Client: The target is a bacterial KilA-N domain-containing protein, and the binder is a 92-residue minibinder.

Target: MIRNWLRTRDTIEFLGLWESIHNSNFNPVEFDGFRKEAGANAFTLSPSQWINKTHAIGIVSKSGRYGGTFAHSDIALEFASWISAEFKLYLIQDYKRLKSDENSRLSLNWNLNREIAKIKGL

Starting design: MSLREFYRFLRERARRLIRLAEENPEFSPDEPLPEDVLFSDENGEALYLGIGRDEDGRLFFVIEARDEAAGQSVRFRVEAEELLRAVERRLR

Structure prediction before any mutation:
Amino acid sequence: MIRNWLRTRDTIEFLGLWESIHNSNFNPVEFDGFRKEAGANAFTLSPSQWINKTHAIGIVSKSGRYGGTFAHSDIALEFASWISAEFKLYLIQDYKRLKSDENSRLSLNWNLNREIAKIKGL
Amino acid sequence: MSLREFYRFLRERARRLIRLAEENPEFSPDEPLPEDVLFSDENGEALYLGIGRDEDGRLFFVIEARDEAAGQSVRFRVEAEELLRAVERRLR
Repeated sequence: MIRNWLRTRDTIEFLGLWESIHNSNFNPVEFDGFRKEAGANAFTLSPSQWINKTHAIGIVSKSGRYGGTFAHSDIALEFASWISAEFKLYLIQDYKRLKSDENSRLSLNWNLNREIAKIKGL
Repeated sequence: MSLREFYRFLRERARRLIRLAEENPEFSPDEPLPEDVLFSDENGEALYLGIGRDEDGRLFFVIEARDEAAGQSVRFRVEAEELLRAVERRLR
């Protein structure tokens, strides 16, 4: 269903990866909270909650007659291909492959810091 | 359809809308240009590509998914030059 796009785990993970690469003010603690809840039947997430809690910049709202919800081009392309069932898997794999070396250090460090935080939370 | 075929298709439809906007410079939210259908299925789901102009006169695309059975839609706007650049990068 189209209305579920923002609340799916794959979407949250993609958005979090994009923000981690492009946004030094991104809040990874709030992101991790959403990621853990994503896909649950009662879970809902609005663009406003995402933006306000994580300090995301990839999606913005503009007011006025010419306003609306604007998305970074990478995010708009992910949205378009998520709607096409033929490309969901290919898009995720293709994006990771094309960006992996450039951004693998940031993704790896983010994942490692999460795992270390879990261990230290003893 | 492969991911590269999708990007080539999207580029072609986006370029068509740019030409339409250039041929009809008076279009506005009150007199919008027709949307293009990228995908539709027998279950009433469809993906549309539209074009708009912001307050500064810059073009943006509208990517809209509609579900007629549920009476719902989700739409995002994206600056037209940015979308085209992103598609071109993926096709290189």

How does it sit?

Consultant: Every structure and outcome here is a computed prediction, with no binding measurements behind it. The binder's fourth strand pairs with a target strand, through backbone hydrogen bonds from binder Arg77 to target Thr69 and Ala71. Binder Phe6, Leu47, Ile63 and Phe76 cover the target helix carrying Ala76, Phe79, Ala80 and Ile83. Binder Asp30 and Arg90 form salt bridges with target Arg65 and Asp74, respectively.

Client: Is the R77V candidate a poorer binder than the starting design?

Consultant: Yes, it is predicted to be far poorer. Binder Arg77 hydrogen-bonds to the backbone of target Gly67 and lies against Gly68 and Phe70. With valine, no reliable placement emerges. Valine suits strands, but probably lacks the reach and polar tip this site uses.

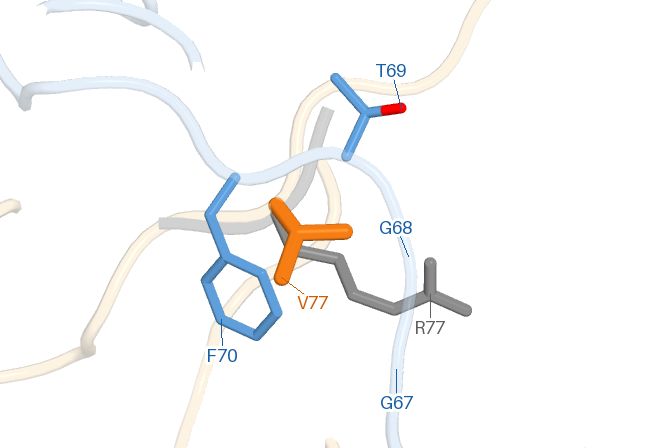
R77V beside target Gly67, Gly68, Thr69 and Phe70, with the old side chain gray, the new one orange and target residues blue. The close-ups each come from a single predicted structure, whose polar contacts are dashed; the text counts only contacts that most of the models share.

Client: What would you anticipate from R90M, in the second helix?

Consultant: A decline in predicted binding. Binder Arg90 pairs with target Asp74 and rests on Leu77. Methionine only grazes Leu77, and the binder shifts. Losing the charge pair is the likely cost.

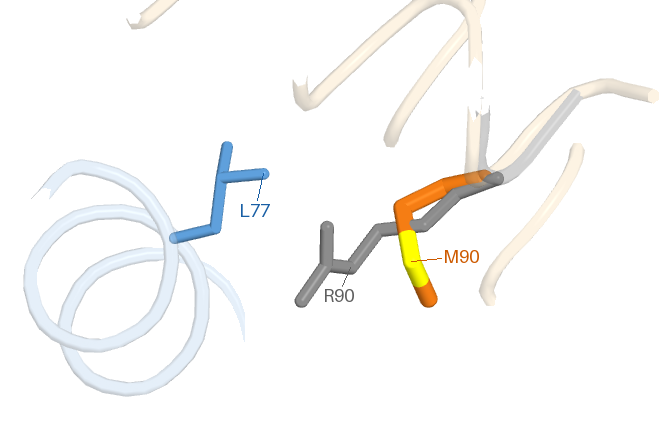
R90M beside target Leu77.

Client: Weaker or stronger with F60M, in the third strand?

Consultant: Neither, as modelled. Flexible methionine meets target Phe70 more fully than the phenylalanine does, but binder Gln72 loses target Arg3 and binder Arg77 loses target Gly68. These changes may cancel, and the starting design stays.

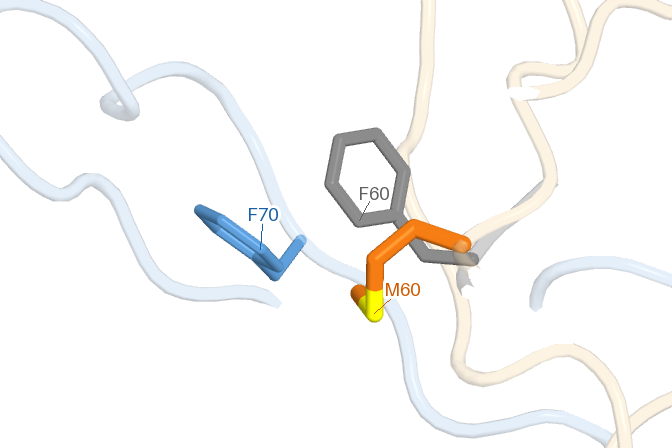
F60M beside target Phe70.

Client: Does V74Q, in the fourth strand, make a poorer binder?

Consultant: No, a better one is predicted, and it becomes the best design so far. Glutamine touches target Ile2 and Phe79 just as valine does, while elsewhere binder Arg13 gains a salt bridge to target Glu102. The local contacts don't explain the gain.

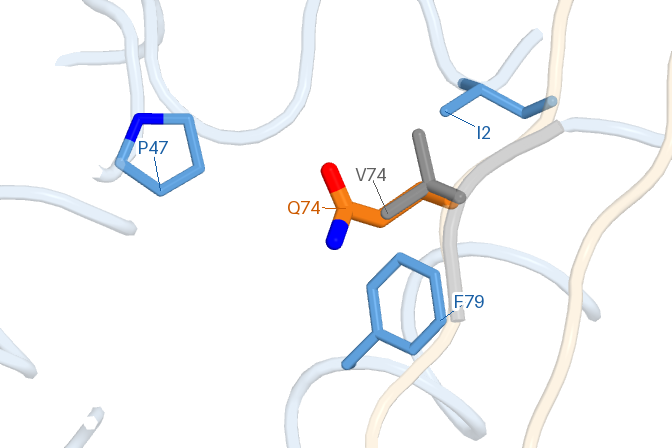
V74Q among target Ile2, Pro47 and Phe79.

Client: What would you expect from L17V, in the first helix?

Consultant: A large computed decline. Binder Leu17 only brushes target Leu106, yet the valine candidate has no dependable pose. So light a contact hardly accounts for that; valine, shorter and less suited to helices, may unsettle the binder itself.

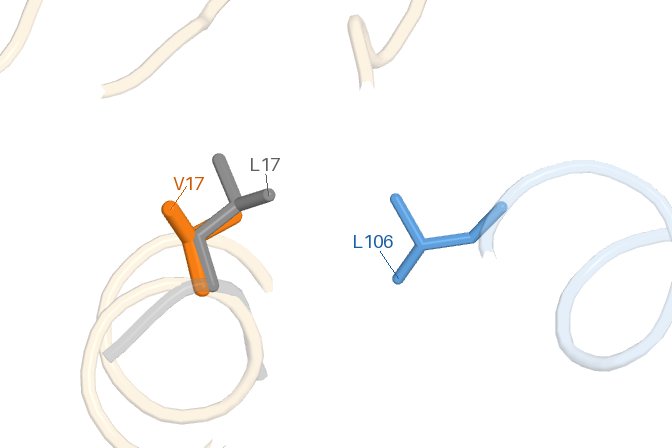
L17V beside target Leu106.

Client: Is binding weaker or stronger with F9L, in the same helix?

Consultant: Neither, by prediction. Binder Phe9 lies against target Tyr95, whereas leucine finds no lasting partner. Binder Phe60 meanwhile gains contact with target Phe70. The aromatic contact seems dispensable, and we keep the V74Q design.

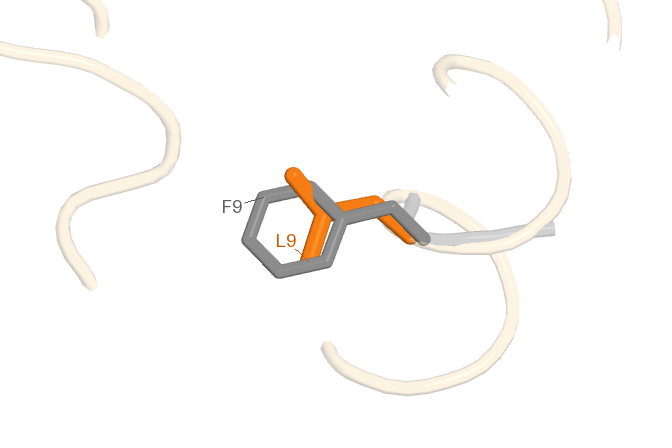
F9L, with no target residue near enough to draw.

Client: Is the V78N candidate poorer than the best design so far?

Consultant: Yes, far poorer in the model. Binder Val78, in the pairing strand, fits against target Ser73 and Ala76. With asparagine, the complex has no trustworthy arrangement. The two are similar in size, but an amide is probably costly to bury here and is less at home in a strand.

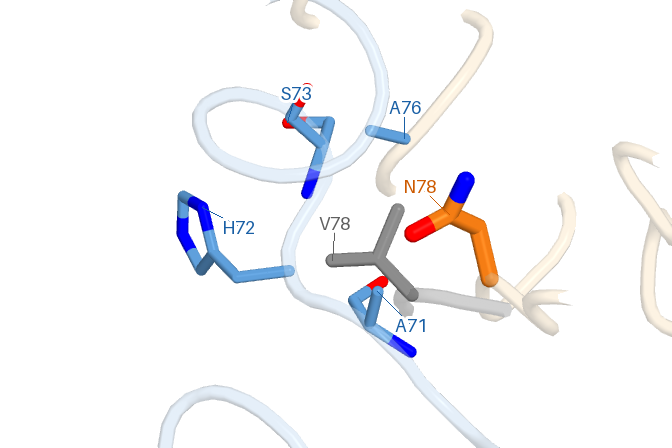
V78N among target Ala71, His72, Ser73 and Ala76.

Client: What do you anticipate from the loop mutation F27H?

Consultant: Essentially no change in predicted binding. Binder Phe27 leans on target Trp110, and the more polar histidine lets go. The binder shifts, and its Arg13, Arg16 and Leu20 lose target Glu102, Leu106 and Trp110, respectively. Those contacts appear to contribute little.

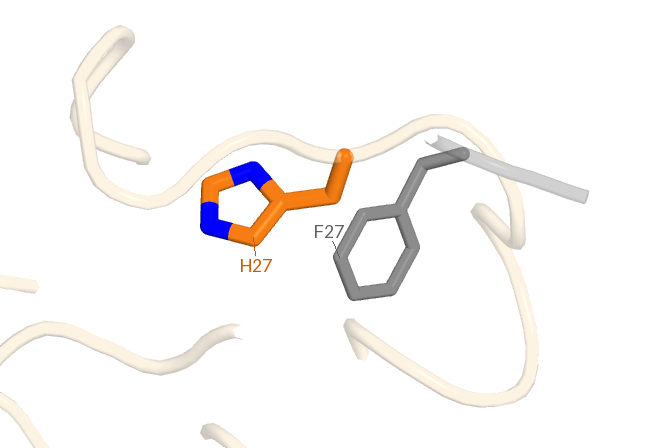
F27H, with no target residue within drawing range.

Client: Weaker or stronger with P29A, in that loop?

Consultant: Neither is predicted. The ring of binder Pro29 rests on target Tyr66, while alanine makes no steady contact. The pose moves, shedding the same first-helix contacts as with F27H. Neither loop mutation is carried forward.

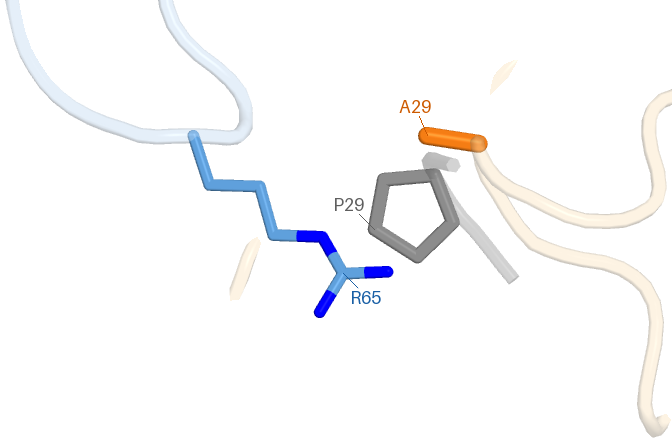
P29A near target Arg65.

Client: Does Y7F, in the first helix, give a poorer binder?

Consultant: No, an equivalent one as computed. Either ring covers target Leu77, so the tyrosine hydroxyl looks unnecessary. Binder Arg16 loses target Leu106 without evident cost.

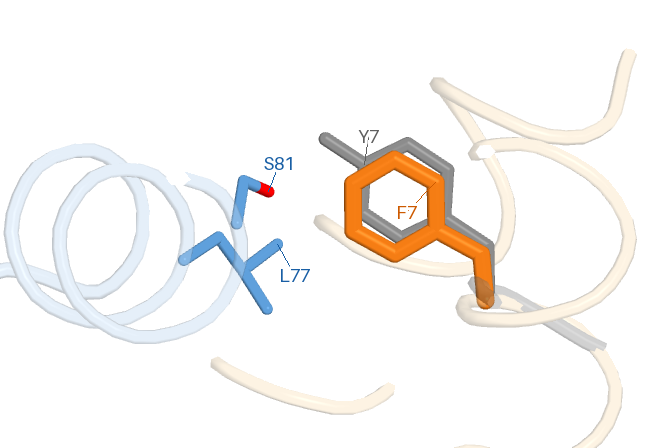
Y7F beside target Leu77 and Ser81.

Client: And if you tried Q72N, in the fourth strand?

Consultant: I would expect essentially no change. Both amides merely skim target Ile2 and Arg3, so shortening the side chain sacrifices little. Binder Arg16 again leaves target Leu106. The V74Q design remains the best design so far.

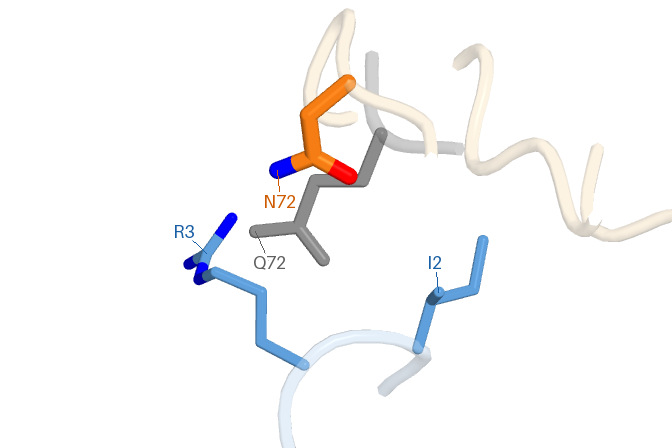
Q72N beside target Ile2 and Arg3.

Client: Weaker or stronger with F76M, along the same strand?

Consultant: Stronger, in the prediction, so we carry it forward alongside V74Q. Binder Phe76 sits among target Trp5, Ile59, Thr69, Ala71 and Phe79. Methionine trades Ile59 and Thr69 for Ile75 and Ala76; its flexible chain may fit this hydrophobic pocket better than a rigid ring.

The binder also resettles. Its first strand gains contacts with target Leu89 and Tyr90, including a backbone hydrogen bond from binder Ser40 to Tyr90, while contacts with target Met1 and Ser84 lapse, as does that between binder Ala65 and target Phe79. The benefit may therefore extend beyond the pocket.

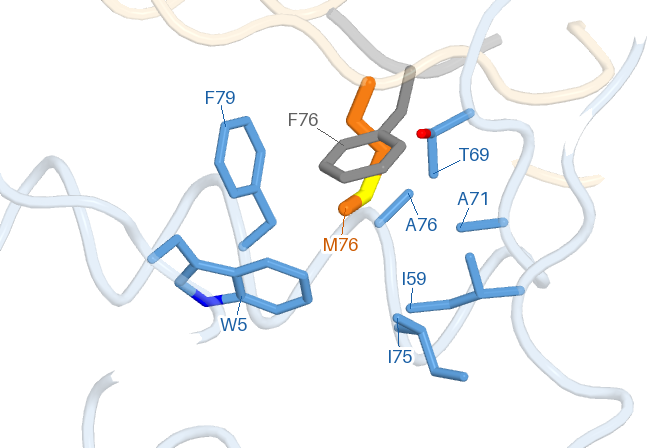
F76M among target Trp5, Ile59, Thr69, Ala71, Ile75, Ala76 and Phe79.

Client: Is the V78L candidate a poorer binder than that design?

Consultant: Yes, the prediction is much poorer. Where binder Val78 nestles against target Ser73 and Ala76, leucine yields no credible pose. Taken with V78N, this suggests that hydrophobicity alone is insufficient, and that the site needs valine's compact, beta-branched shape.

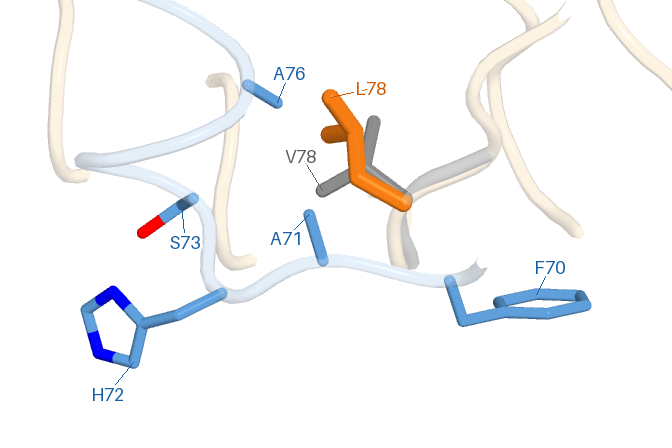
V78L among target Phe70, Ala71, His72, Ser73 and Ala76.

Client: What outcome would you anticipate for E82F, in the second helix?

Consultant: A steep predicted decline. Binder Glu82 has only a glancing contact with target Ser73, but with phenylalanine the binder's placement becomes uncertain. The old contact explains little; a bulky ring might crowd this polar edge.

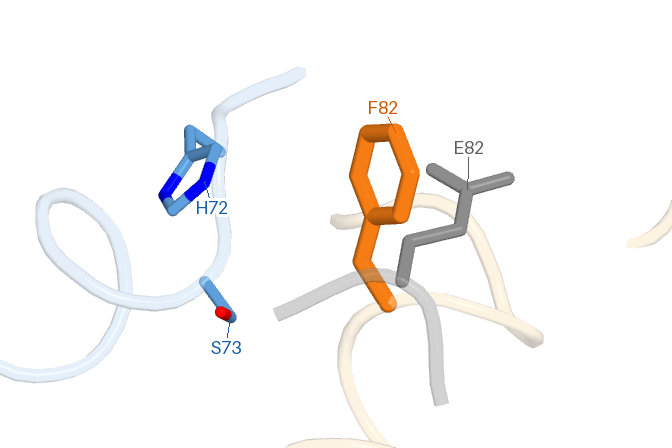
E82F beside target His72 and Ser73.

Client: Weaker or stronger with R77I?

Consultant: Weaker, as modelled. Isoleucine preserves the strand pairing and the contacts with target Gly68 and Phe70, but loses arginine's touch on Gly67 and its hydrogen bond, here to the backbone of Tyr66. Binder Glu45 and Phe60 also lose target Met1 and Phe70, respectively. As with valine, a short nonpolar side chain seems unable to secure the target loop.

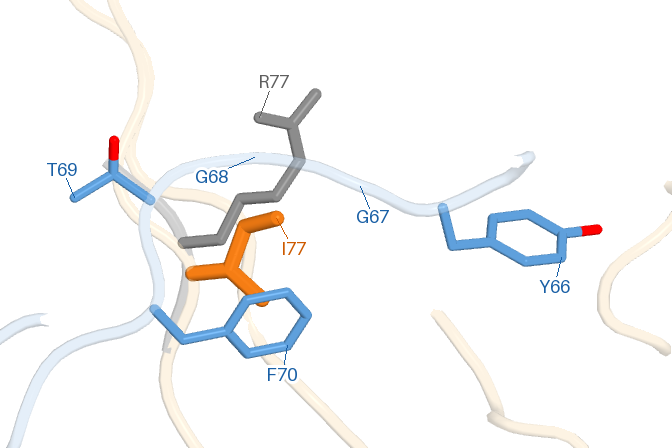
R77I beside target Tyr66, Gly67, Gly68, Thr69 and Phe70.

Client: Does D41I, in the first strand, make a poorer binder?

Consultant: Yes, it is predicted to. Binder Asp41 touches target Leu89, whereas isoleucine meets Tyr90 and Leu91 in a shifted pose. Binder Phe39 swaps target Leu89 for Phe87, and binder Phe6 and Phe9 lose target Ser81 and Leu91, respectively. The new hydrophobic contact apparently fails to repay the rearrangement, so we stay with V74Q plus F76M.

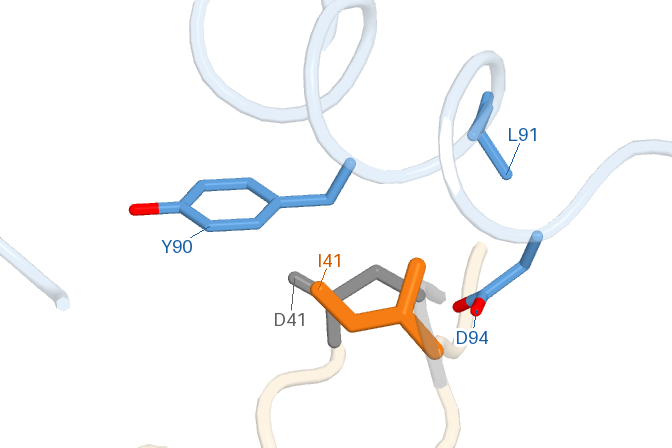
D41I beside target Tyr90, Leu91 and Asp94.

Client: What would you expect from E79Y, in the fourth strand?

Consultant: A computed improvement, making this the best design so far. Binder Glu79 has no consistent partner. Tyrosine lays its ring against target Phe70 and hydrogen-bonds to Lys62, plausibly suiting a spot that is both aromatic and polar. Binder Asp67 gives up a hydrogen bond to the backbone of target Met1.

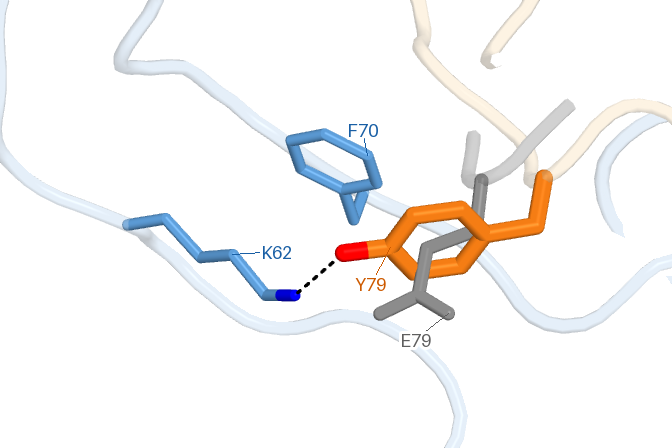
E79Y beside target Lys62 and Phe70.

Client: Weaker or stronger with D54E, in the second strand?

Consultant: Neither, by prediction. Binder Asp54 makes no regular contact, while the longer glutamate forms a salt bridge with target Lys62. The pose shifts: binder Glu55 takes over from Phe60 at target Tyr66, and binder Phe6 loses target Ser81. The added charge pair brings no clear net gain, so Asp54 stays.

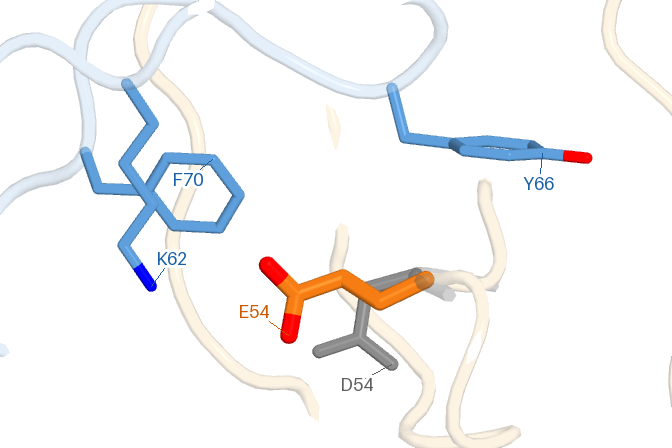
D54E near target Lys62, Tyr66 and Phe70.

Client: Which design comes out best overall?

Consultant: The one carrying V74Q, F76M and E79Y, all in the fourth strand. It is predicted to bind far better than the starting design, with a confidently modelled interface. In it, binder Gln74 hydrogen-bonds to the backbone of target Arg3 and Trp5, which valine's side chain cannot do.

Final design: MSLREFYRFLRERARRLIRLAEENPEFSPDEPLPEDVLFSDENGEALYLGIGRDEDGRLFFVIEARDEAAGQSQRMRVYAEELLRAVERRLR

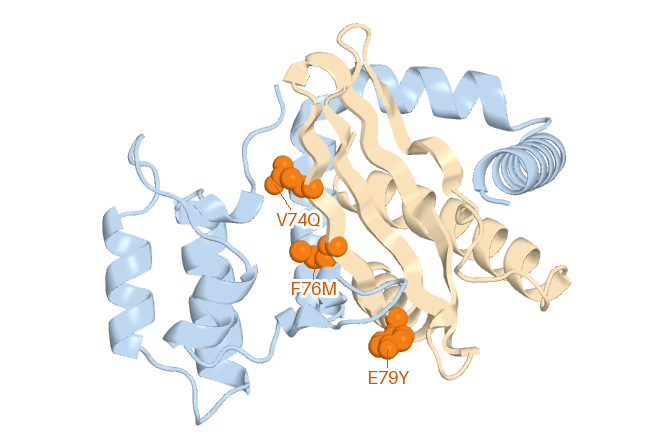
The whole final complex, with the target pale blue, the binder pale orange and side chains that differ from the start as orange spheres.

Client: So what does this target want from a binder?

Consultant: The predictions favor a strand paired with target Thr69 and Ala71, with closely matched side chains along it. On the binder, that means glutamine at 74 near the target's N-terminus, flexible methionine at 76 in the Trp5 and Phe79 pocket, arginine at 77 reaching the loop backbone, compact valine at 78 against Ser73 and Ala76, and tyrosine at 79 meeting Lys62 and Phe70. They also favor keeping binder Arg90 opposite target Asp74, and binder Leu17 in the first helix.

Binder positions 7, 9, 27, 29, 54, 60 and 72 tolerate the mutations tried, without benefit. The predictions argue against short hydrophobic residues at 77, asparagine or leucine at 78, valine at 17, and replacing the charges at 41, 82 or 90 with nonpolar side chains.